Mutational analysis of a minibinder against a DUF192 protein

The target was a DUF192 domain-containing protein from Flavobacteriaceae. Its site consisted mostly of loops, with a short helical stretch and a few strand residues, and mixed hydrophobic side chains with charged ones. The binder was a 63-residue minibinder with two helices joined by a long loop. All structures and binding outcomes described here were predicted by computation, and none came from an experiment.

Target sequence: MKRILISGVLLAFLFASEGCKDKQESKVLTREVVFTKEGEVSLKKAANDSLLAQFNIEIADDAYQIETGLMYRTSMNDDQGMLFFLNEERIQSFYMKNTEIPLDIIFINSDKKVVNIHKNAKPFDQTSLFSEGPAIYVLEVNAGLTDLWELQPGDKVDWNH

Starting binder sequence: MNELEKMIFQALSLAIKIAESILTGEEEDEFGPYRPPETLEDNIKILAKVIKYIEKKIKEEKQ

Predicted structure:
């Protein structure tokens, strides 16, 4: 009963308002979210402060940006990432729902140190990915980069914006 | 509020949410496409991690 009613409303909306123009194909270039540099991040080894990487970031710092993240994007350059500013320092959870780009997901505490890394997070996987300690920032980059950089828990993350 | 206090408050908040989910049969479902819902299963997993972290911090302070 409820699913039939919900399906009927959704189908009528799609047919009545937007089905006429091939909305999936139309404006694909205008739907593409373009990376916008909002800052830079630097990653450094805890032991000796040697620079591991430095790259451009977008920032997610409101509820919509945090919930959306990199969802629906088809690609990201290896010199780009997204830095999330969360509201509370706690055990956090993220997932790859609606996320096409394979990612390394980096949980960061209030001391700007890496807590843990989920490597090679699988596109579209709705399995929850947890921080292993209190975190208040998340950094997302293309999958494999944290191995290339040899980034480890305890390493330092700095940014400007 | 220090880190240990923050974790204790997260644990208490989770315990309340878990109890409410059991008593009402309600939980946050996957209606939104963006973040993991606060399911009973996930809240239990997170609570276990929070308690383990609290225990670790208490042991470190005894050193």
């Amino acid at each position: 009963m409820k699913r039939i009613l919900i399906s009927g409303v959704l189908l009528a909306f799609l047919f009545a308002s937007e089905g006429c123009k091939d909305k999936q194909e139309s404006k694909v270039l205008t739907r593409e979210v373009v990376f916008t540099k909002e800052g830079e991040v630097s990653l450094k080894k805890a032991a000796n402060d040697s620079l591991l990487a430095q790259f451009n970031i977008e920032i997610a710092d409101d509820a919509y940006q945090i919930e959306t993240g990199l969802m629906y994007r088809t690609s990201m350059n290896d010199d780009q990432g997204m830095l999330f500013f969360l509201n509370e320092e706690r055990i956090q959870s993220f997932y790859m729902k609606n996320t096409e780009i394979p990612l390394d997901i980096i949980f960061i505490n209030s001391d700007k140190k890496v807590v843990n890394i989920h490597k090679n997070a699988k596109p579209f996987d709705q399995t929850s990915l947890f921080s292993e300690g209190p975190a208040i920032y998340v950094l997302e980059v293309n999958a494999g980069l944290t191995d290339l950089w040899e980034l480890q828990p305890g390493d330092k993350v700095d940014w400007n914006h | 509020m220090n880190e240990l206090e923050k974790m204790i408050f997260q644990a208490l908040s989770l315990a309340i949410k878990i109890a409410e989910s059991i008593l009402t049969g309600e939980e946050e479902d996957e209606f939104g496409p963006y973040r993991p819902p606060e399911t009973l299963e996930d809240n239990i997993k997170i609570l276990a991690k929070v308690i383990k972290y609290i225990e670790k911090k208490i042991k470190e302070e005894k050193q």

Initially, binder helix 1 lay against target Arg90, Ile91 and Pro134, and helix 2 against target Ile91, Phe130 and their neighbors. The binder loop reached target Glu67 and Ser93 to Tyr95. Each variant was made from, and compared with, the baseline, meaning the best design up to that point.

(1) G32P in the binder loop was predicted to weaken binding greatly. Binder Gly32 had no persistent target contact, yet the variant could not be placed reliably on the target. Proline restricts backbone angles far more than glycine does, so it may have blocked a loop shape needed for docking. The starting design remained the baseline.

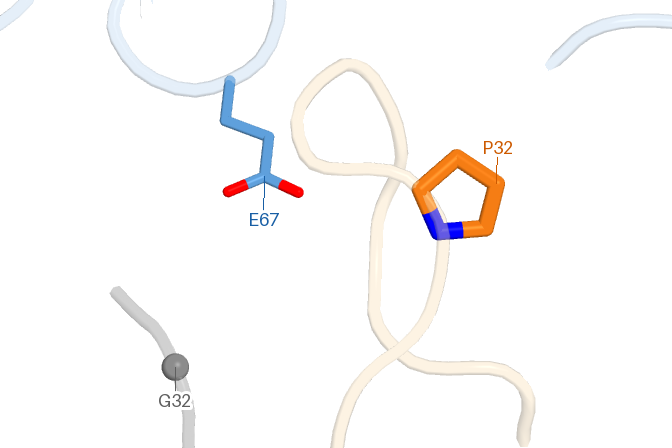
G32P is overlaid on the baseline pose near target Glu67, with the old side chain gray, the new one orange and target residues blue, as in all close-ups. Dashes in these pictures mark polar contacts in a single prediction; only those that persist from model to model count as bonds in the text.

(2) E3G was approximately neutral for predicted binding. Glu3, in binder helix 1, had rested against target Pro134, and glycine gave up that contact. This suggested that the contact contributed little. The mutation was not retained.

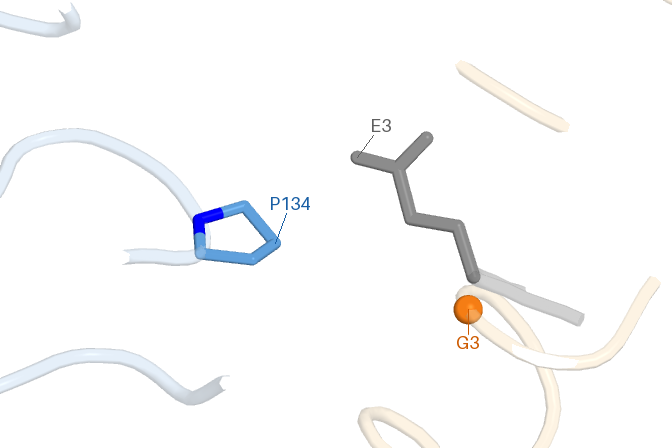
E3G is shown with target Pro134.

(3) For K6R+Y34P, the computed binding outlook was negative. In binder helix 1, Lys6 had only grazed target Glu89, whereas Arg6 formed a salt bridge with it. In the loop, Pro34 lost the packing of Tyr34 against target Glu67, and binder Met7 also moved from target Arg90 to Ile91. The new salt bridge apparently did not offset the other changes, and the pair was discarded.

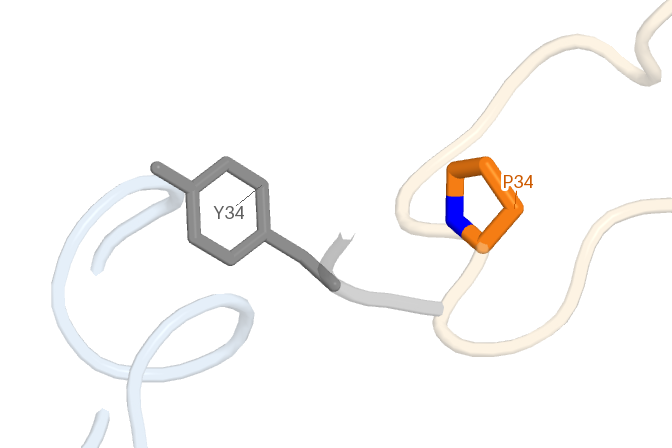
Y34P is shown with the old binder overlaid on the new pose and no target residue near enough to draw.

(4) In the modelled complex, the P37L variant bound less favorably than the baseline. Proline and leucine at this binder loop position both made only marginal contact with target Tyr95, so the contacts did not explain the result. Pro37, which may have helped to shape the loop, was kept.

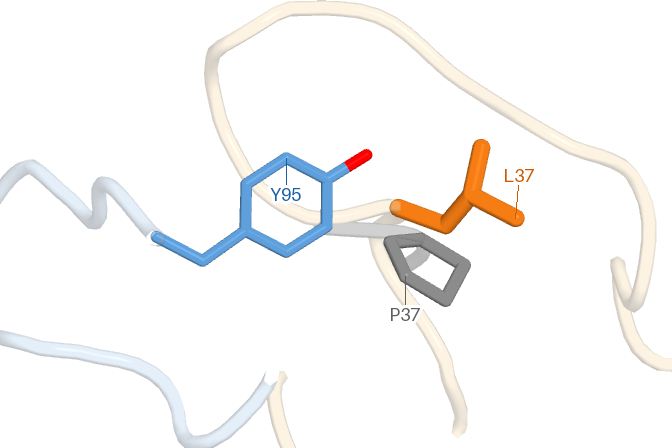
P37L is shown with target Tyr95.

(5) The binding prediction for E30M+G32R was a large loss. Neither original binder loop residue had a stable target contact, and no reliable complex emerged for the variant. The result fitted a need for glycine at position 32, although removing the charge at position 30 could also have contributed. The baseline was unchanged.

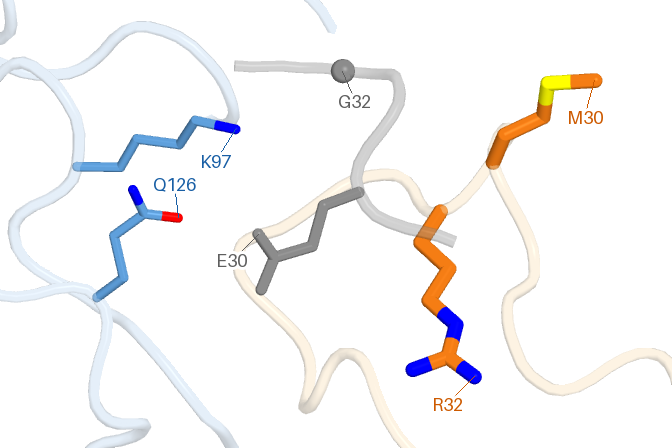
E30M+G32R is overlaid on the baseline pose with target Lys97 and Gln126.

(6) When introduced into the binder, E3F+Y53F impaired predicted binding. Binder Phe3 packed against target Glu89 as well as Pro134. In helix 2, Phe53 kept the contact with target Pro134 but lost the one Tyr53 had made with Gly133. Binder Arg35 gained packing on target Phe94, while binder Met7 and Gln10 lost theirs on target Arg90 and Ile91, respectively. The helices may have seated less well, and neither mutation was kept.

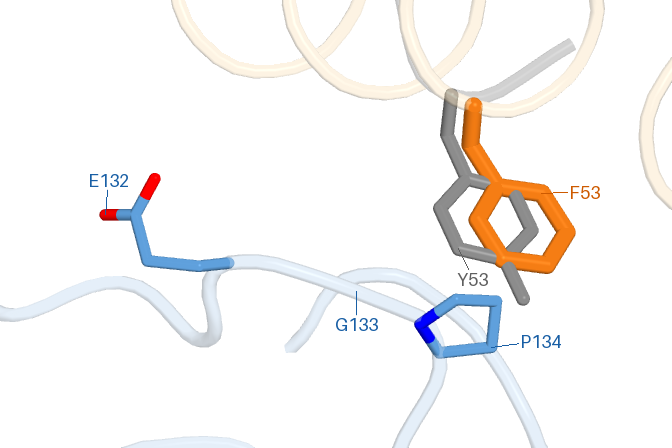
Y53F is shown with target Glu132, Gly133 and Pro134.

(7) S13D+Y34S in the binder was predicted to strengthen binding. Ser13 in helix 1 had made no lasting contact, whereas Asp13 formed a salt bridge with target Arg90. Binder Ser34 replaced the packing of Tyr34 on target Glu67 with a hydrogen bond to the backbone of target Ile66 and a backbone-to-backbone bond with target Tyr95. The backbone of binder Gly32 also bonded to Tyr95, and binder Pro33 settled against target Glu67 and Met71. Both the charge pairing and a closer approach by the less bulky loop plausibly helped, but their effects were not separated. This variant became the baseline.

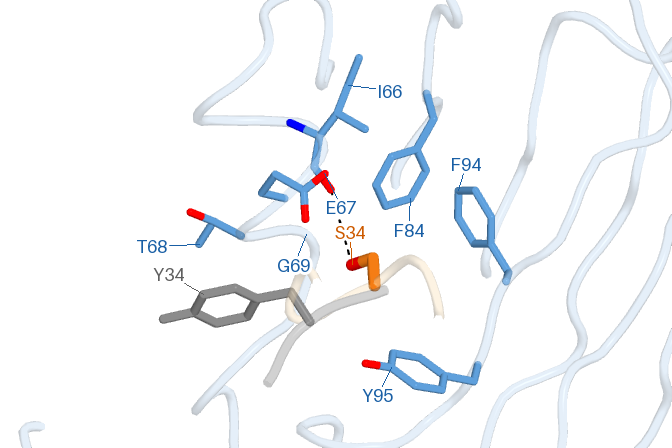
Y34S is shown with target Ile66, Glu67, Phe94 and Tyr95, the old binder overlaid on the new pose.

(8) D42S+I46L was unfavorable for predicted binding. In binder helix 2, Asp42 had hydrogen-bonded to target Ser128 and packed against Phe130, and the shorter serine did neither. Binder Leu46 kept the isoleucine's contacts with target Ile91 and Phe130, but binder Lys45 left Phe130. Reduced coverage of that ring may have outweighed new packing by binder Pro33 on target Thr68 and by binder Tyr53 on target Ile91. The pair was not adopted.

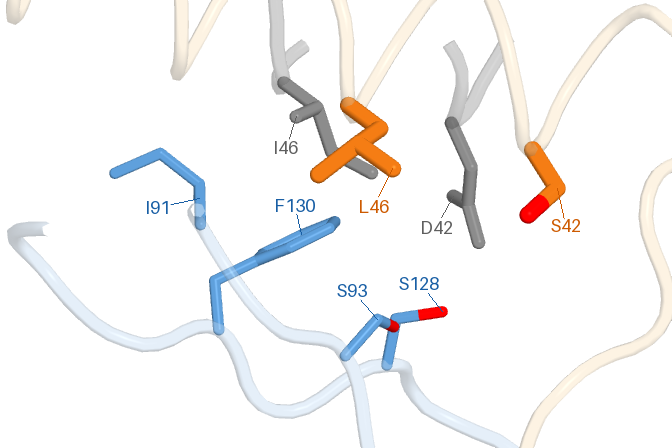
D42S+I46L is shown with target Ile91, Ser93, Ser128 and Phe130.

(9) The computed outlook for P37D+I46P was strongly negative. In the baseline, binder Pro37 lay against target Tyr95, and binder Ile46 against target Ile91 and Phe130. The variant had no dependable pose and was discarded. Proline probably disrupted helix 2, although the loop mutation could have added to the loss.

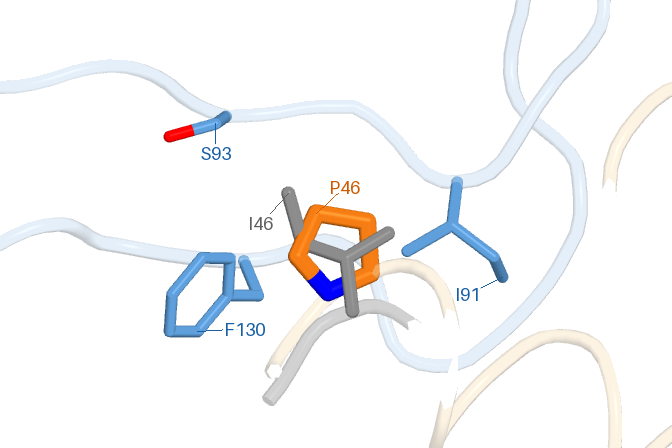
I46P is overlaid on the baseline pose with target Ile91, Ser93 and Phe130.

(10) In the modelled complex, G32L+I46Y bound far less favorably than the baseline. The backbone hydrogen bond of binder residue 32 switched from target Tyr95 to Arg90. Binder Tyr46 still packed against target Ile91 and Phe130 and added a hydrogen bond to the Ile91 backbone. The binder shifted, gaining loop contacts but losing helix 1 contacts with target Glu89, Arg90 and Pro134. Either larger side chain could have displaced it, and the baseline stood.

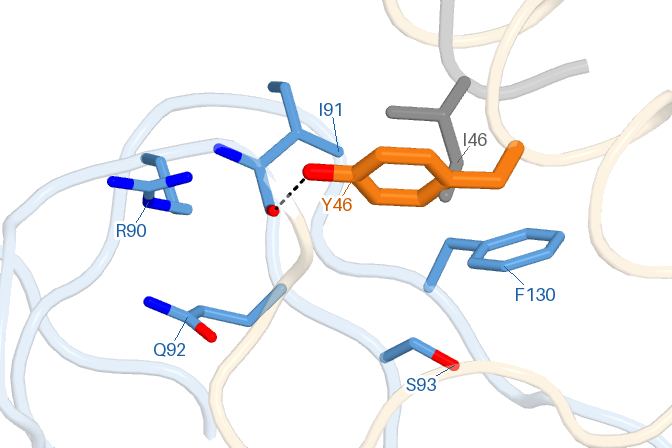
I46Y is shown with target Arg90, Ile91, Gln92, Ser93 and Phe130.

(11) The prediction for P33E+D42Y was a large loss of binding. Binder Pro33 had contacted target Glu67 and Met71, and binder Asp42 had contacted target Ser128 and Phe130. The variant's placement was uncertain, so repulsion between Glu33 and target Glu67, or crowding by Tyr42, remained conjecture. Neither mutation was retained.

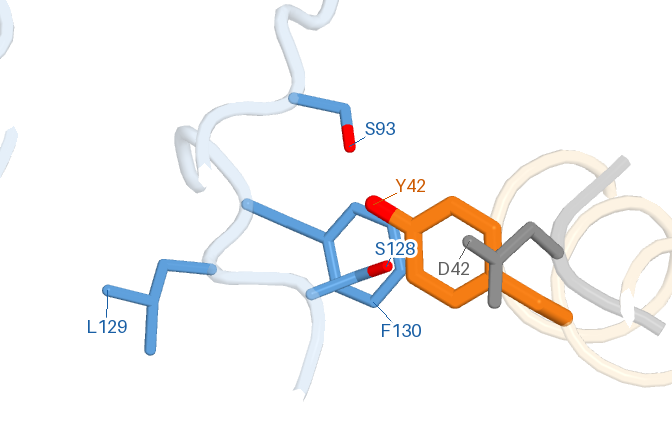
D42Y is overlaid on the baseline pose with target Ser93, Ser128, Leu129 and Phe130.

(12) Introducing M7K+I46R severely impaired predicted binding. Binder Met7 had packed against target Arg90, Ile91 and Pro134, and binder Ile46 against target Ile91 and Phe130. No reliable pose was found, possibly because both mutations put positive charge on a largely nonpolar patch beside target Arg90. The baseline was unchanged.

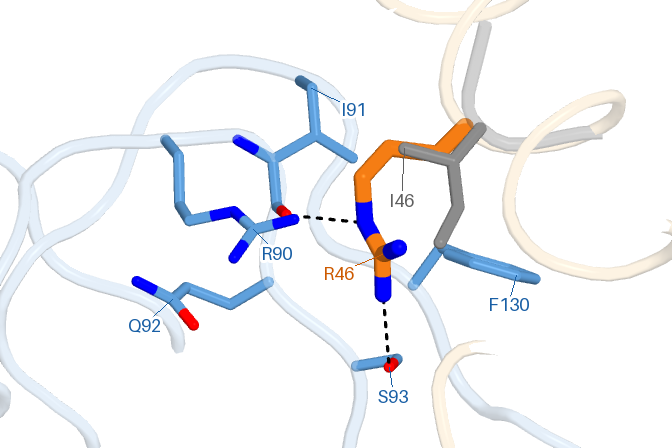
I46R is shown with target Arg90, Ile91, Gln92, Ser93 and Phe130.

(13) E38R in the binder loop greatly weakened computed binding. Binder Glu38 had no persistent contact, and Arg38 only brushed target Ser93. Earlier in the loop, the hydrogen bonds from Gly32 to target Tyr95 and from Ser34 to target Ile66 disappeared, as did the packing of Pro33 on target Met71. In this baseline, arginine appeared to disturb the loop without finding a partner, and the variant was set aside.

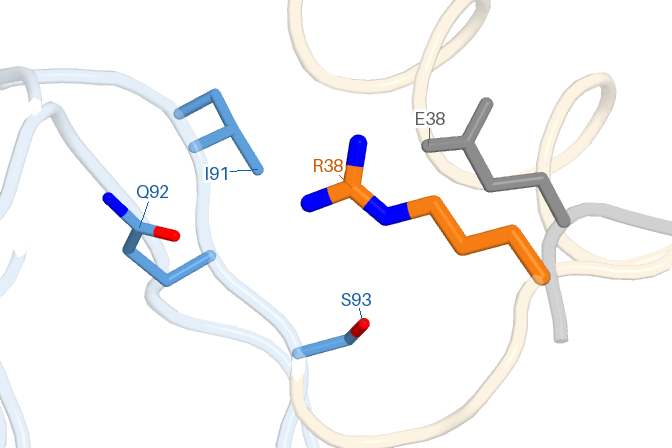
E38R is shown with target Ile91, Gln92 and Ser93.

(14) P36I was favorable for predicted binding. Binder Pro36 had spanned target Ser93, Phe94 and Tyr95, whereas Ile36 packed against Phe94 alone, and the pose shifted. Binder Arg35 gained a backbone-to-backbone hydrogen bond with target Glu67 and packing against Glu67 and Met71. In exchange, binder Gly32, Pro33 and Ser34 lost their respective contacts with target Tyr95, Glu67 and Ile66. Isoleucine may have freed the backbone to rearrange while still offering a hydrophobic surface to the aromatic ring. This variant became the baseline.

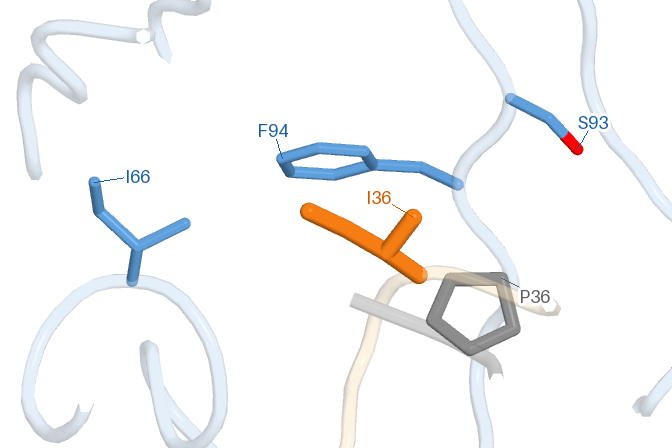
P36I is shown with target Ile66, Ser93 and Phe94, the old binder overlaid on the new pose.

(15) For D13E+S34A, the modelled binding outlook was negative. Binder Glu13 kept the salt bridge with target Arg90, but its longer side chain also approached the like-charged target Glu88. Binder Ala34 packed against target Glu67 as serine had. Repulsion was a plausible cause, though loss of the serine hydroxyl could not be excluded. The pair was discarded.

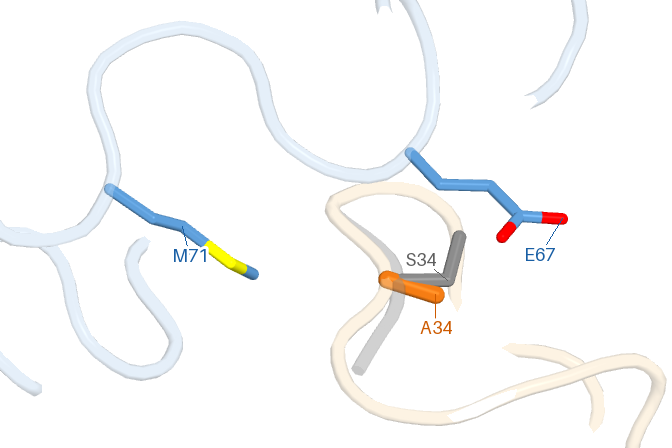
S34A is shown with target Glu67 and Met71.

(16) In the computed complex, R35L+K49N bound far less favorably than the baseline. Binder Arg35 had made backbone hydrogen bonds with target Glu67 and Tyr95, packed against Glu67 and Met71, and formed a salt bridge with Glu140. Lys49, in binder helix 2, had lain across target Ile91 and Phe130 and paired with Glu132. The variant could not be docked reliably, perhaps because both charge pairs were removed, and it was not kept.

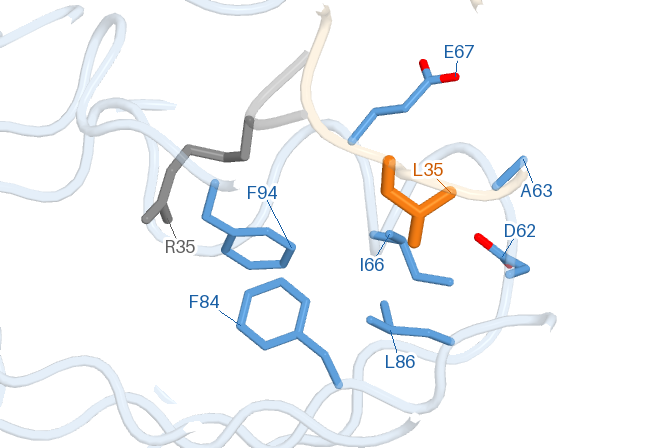
R35L is overlaid on the baseline pose with target residues including Ile66, Glu67, Phe84 and Phe94.

(17) The binding prediction for D42N+K45Q was essentially no change. Binder Asn42 hydrogen-bonded to target Ser93 and Ser128 as aspartate had, and binder Gln45 took over the lysine's packing on target Phe130. Binder Ile46 lost its contact with target Ser93. The two charges seemed dispensable when removed together with these positions' contacts preserved. The baseline stood.

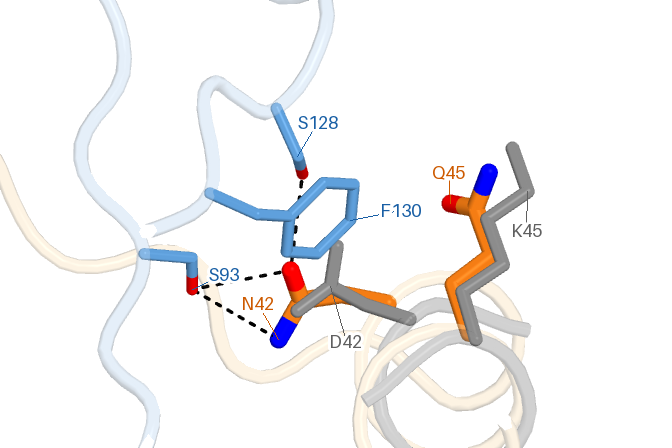
D42N+K45Q is shown with target Ser93, Ser128 and Phe130.

(18) When introduced into the binder loop, F31Y had no appreciable effect on predicted binding. Neither aromatic residue engaged the target consistently. A new hydrogen bond from binder Arg35 to target Thr99 brought no evident benefit, and Phe31 was retained.

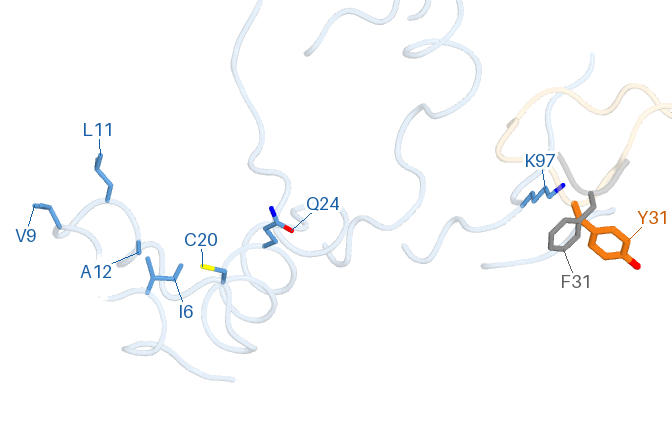
F31Y is shown with target residues including Val9, Leu11, Gln24 and Lys97.

(19) E38R+I46L in the binder was predicted to strengthen binding. Binder Glu38 had lacked a partner, whereas Arg38 formed a salt bridge with target Glu67. Binder Leu46 packed against target Ile91 and Phe130, where isoleucine had touched Ser93 and Phe130. Binder Ser34 and Arg35 gained hydrogen bonds to target Glu67 and Thr99, respectively, and binder Pro37 reached target Ser128. Binder Lys6 lost its salt bridge with target Glu89, and binder Lys45 and Lys49 lost packing on target Phe130 and Ile91, respectively. Both mutations had appeared earlier in poorer variants, so the pose adopted after P36I may have changed what these positions could reach. Neither was tested alone in this setting, and both were carried forward.

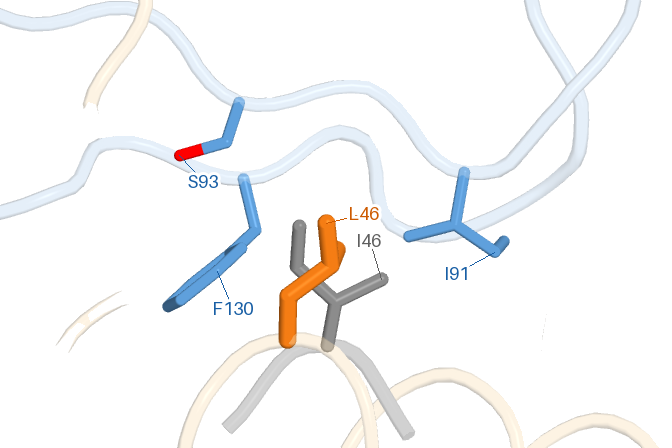
I46L is shown with target Ile91, Ser93 and Phe130.

The best design overall was variant 19, which carried S13D+Y34S+P36I+E38R+I46L. Its predicted binding was far better than that of the starting design, and its interface was modelled with confidence.

Final binder sequence: MNELEKMIFQALDLAIKIAESILTGEEEDEFGPSRIPRTLEDNIKLLAKVIKYIEKKIKEEKQ

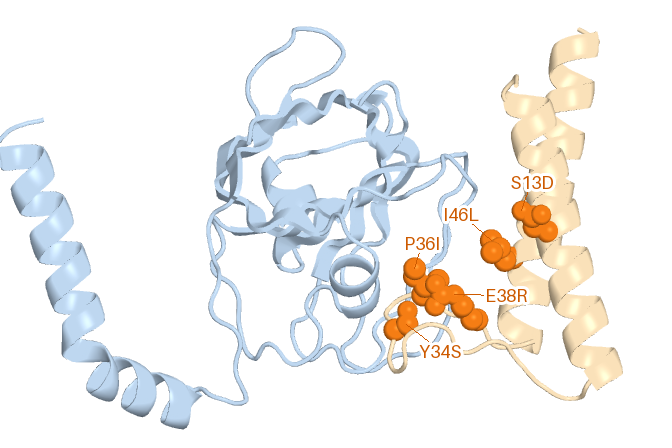
The whole final complex is shown with the target pale blue, the binder pale orange and the side chains that differ from the start as orange spheres.

Taken together, the predictions favored hydrophobic coverage of target Ile91, Phe130 and Pro134, supplied by binder Met7, Leu46, Val50 and Tyr53, with a medium-sized aliphatic side chain at position 46. Binder Gln10 added a hydrogen bond to the Ile91 backbone. Complementary charges completed the interface: a short acidic residue at binder position 13 faced target Arg90, while binder Arg35, Arg38 and Lys49 faced target Glu140, Glu67 and Glu132, respectively. The favored binder loop had glycine at 32, proline at 33 and 37, a small polar residue at 34 and isoleucine at 36 against target Phe94, with the Arg35 backbone bonded to target Glu67 and Tyr95.

The predictions disfavored variants that replaced binder Gly32 or Pro37, placed proline, tyrosine or arginine at 46, placed serine or tyrosine at 42, lengthened the acid at 13, or removed Arg35 and Lys49 together. Most of this evidence came from paired mutations, so individual causes remained uncertain. Binder positions 3 and 31 tolerated glycine and tyrosine, respectively, and positions 42 and 45 tolerated a pair of amides. Arginine at 38 was favored only in a design where it could reach an acidic partner on the target.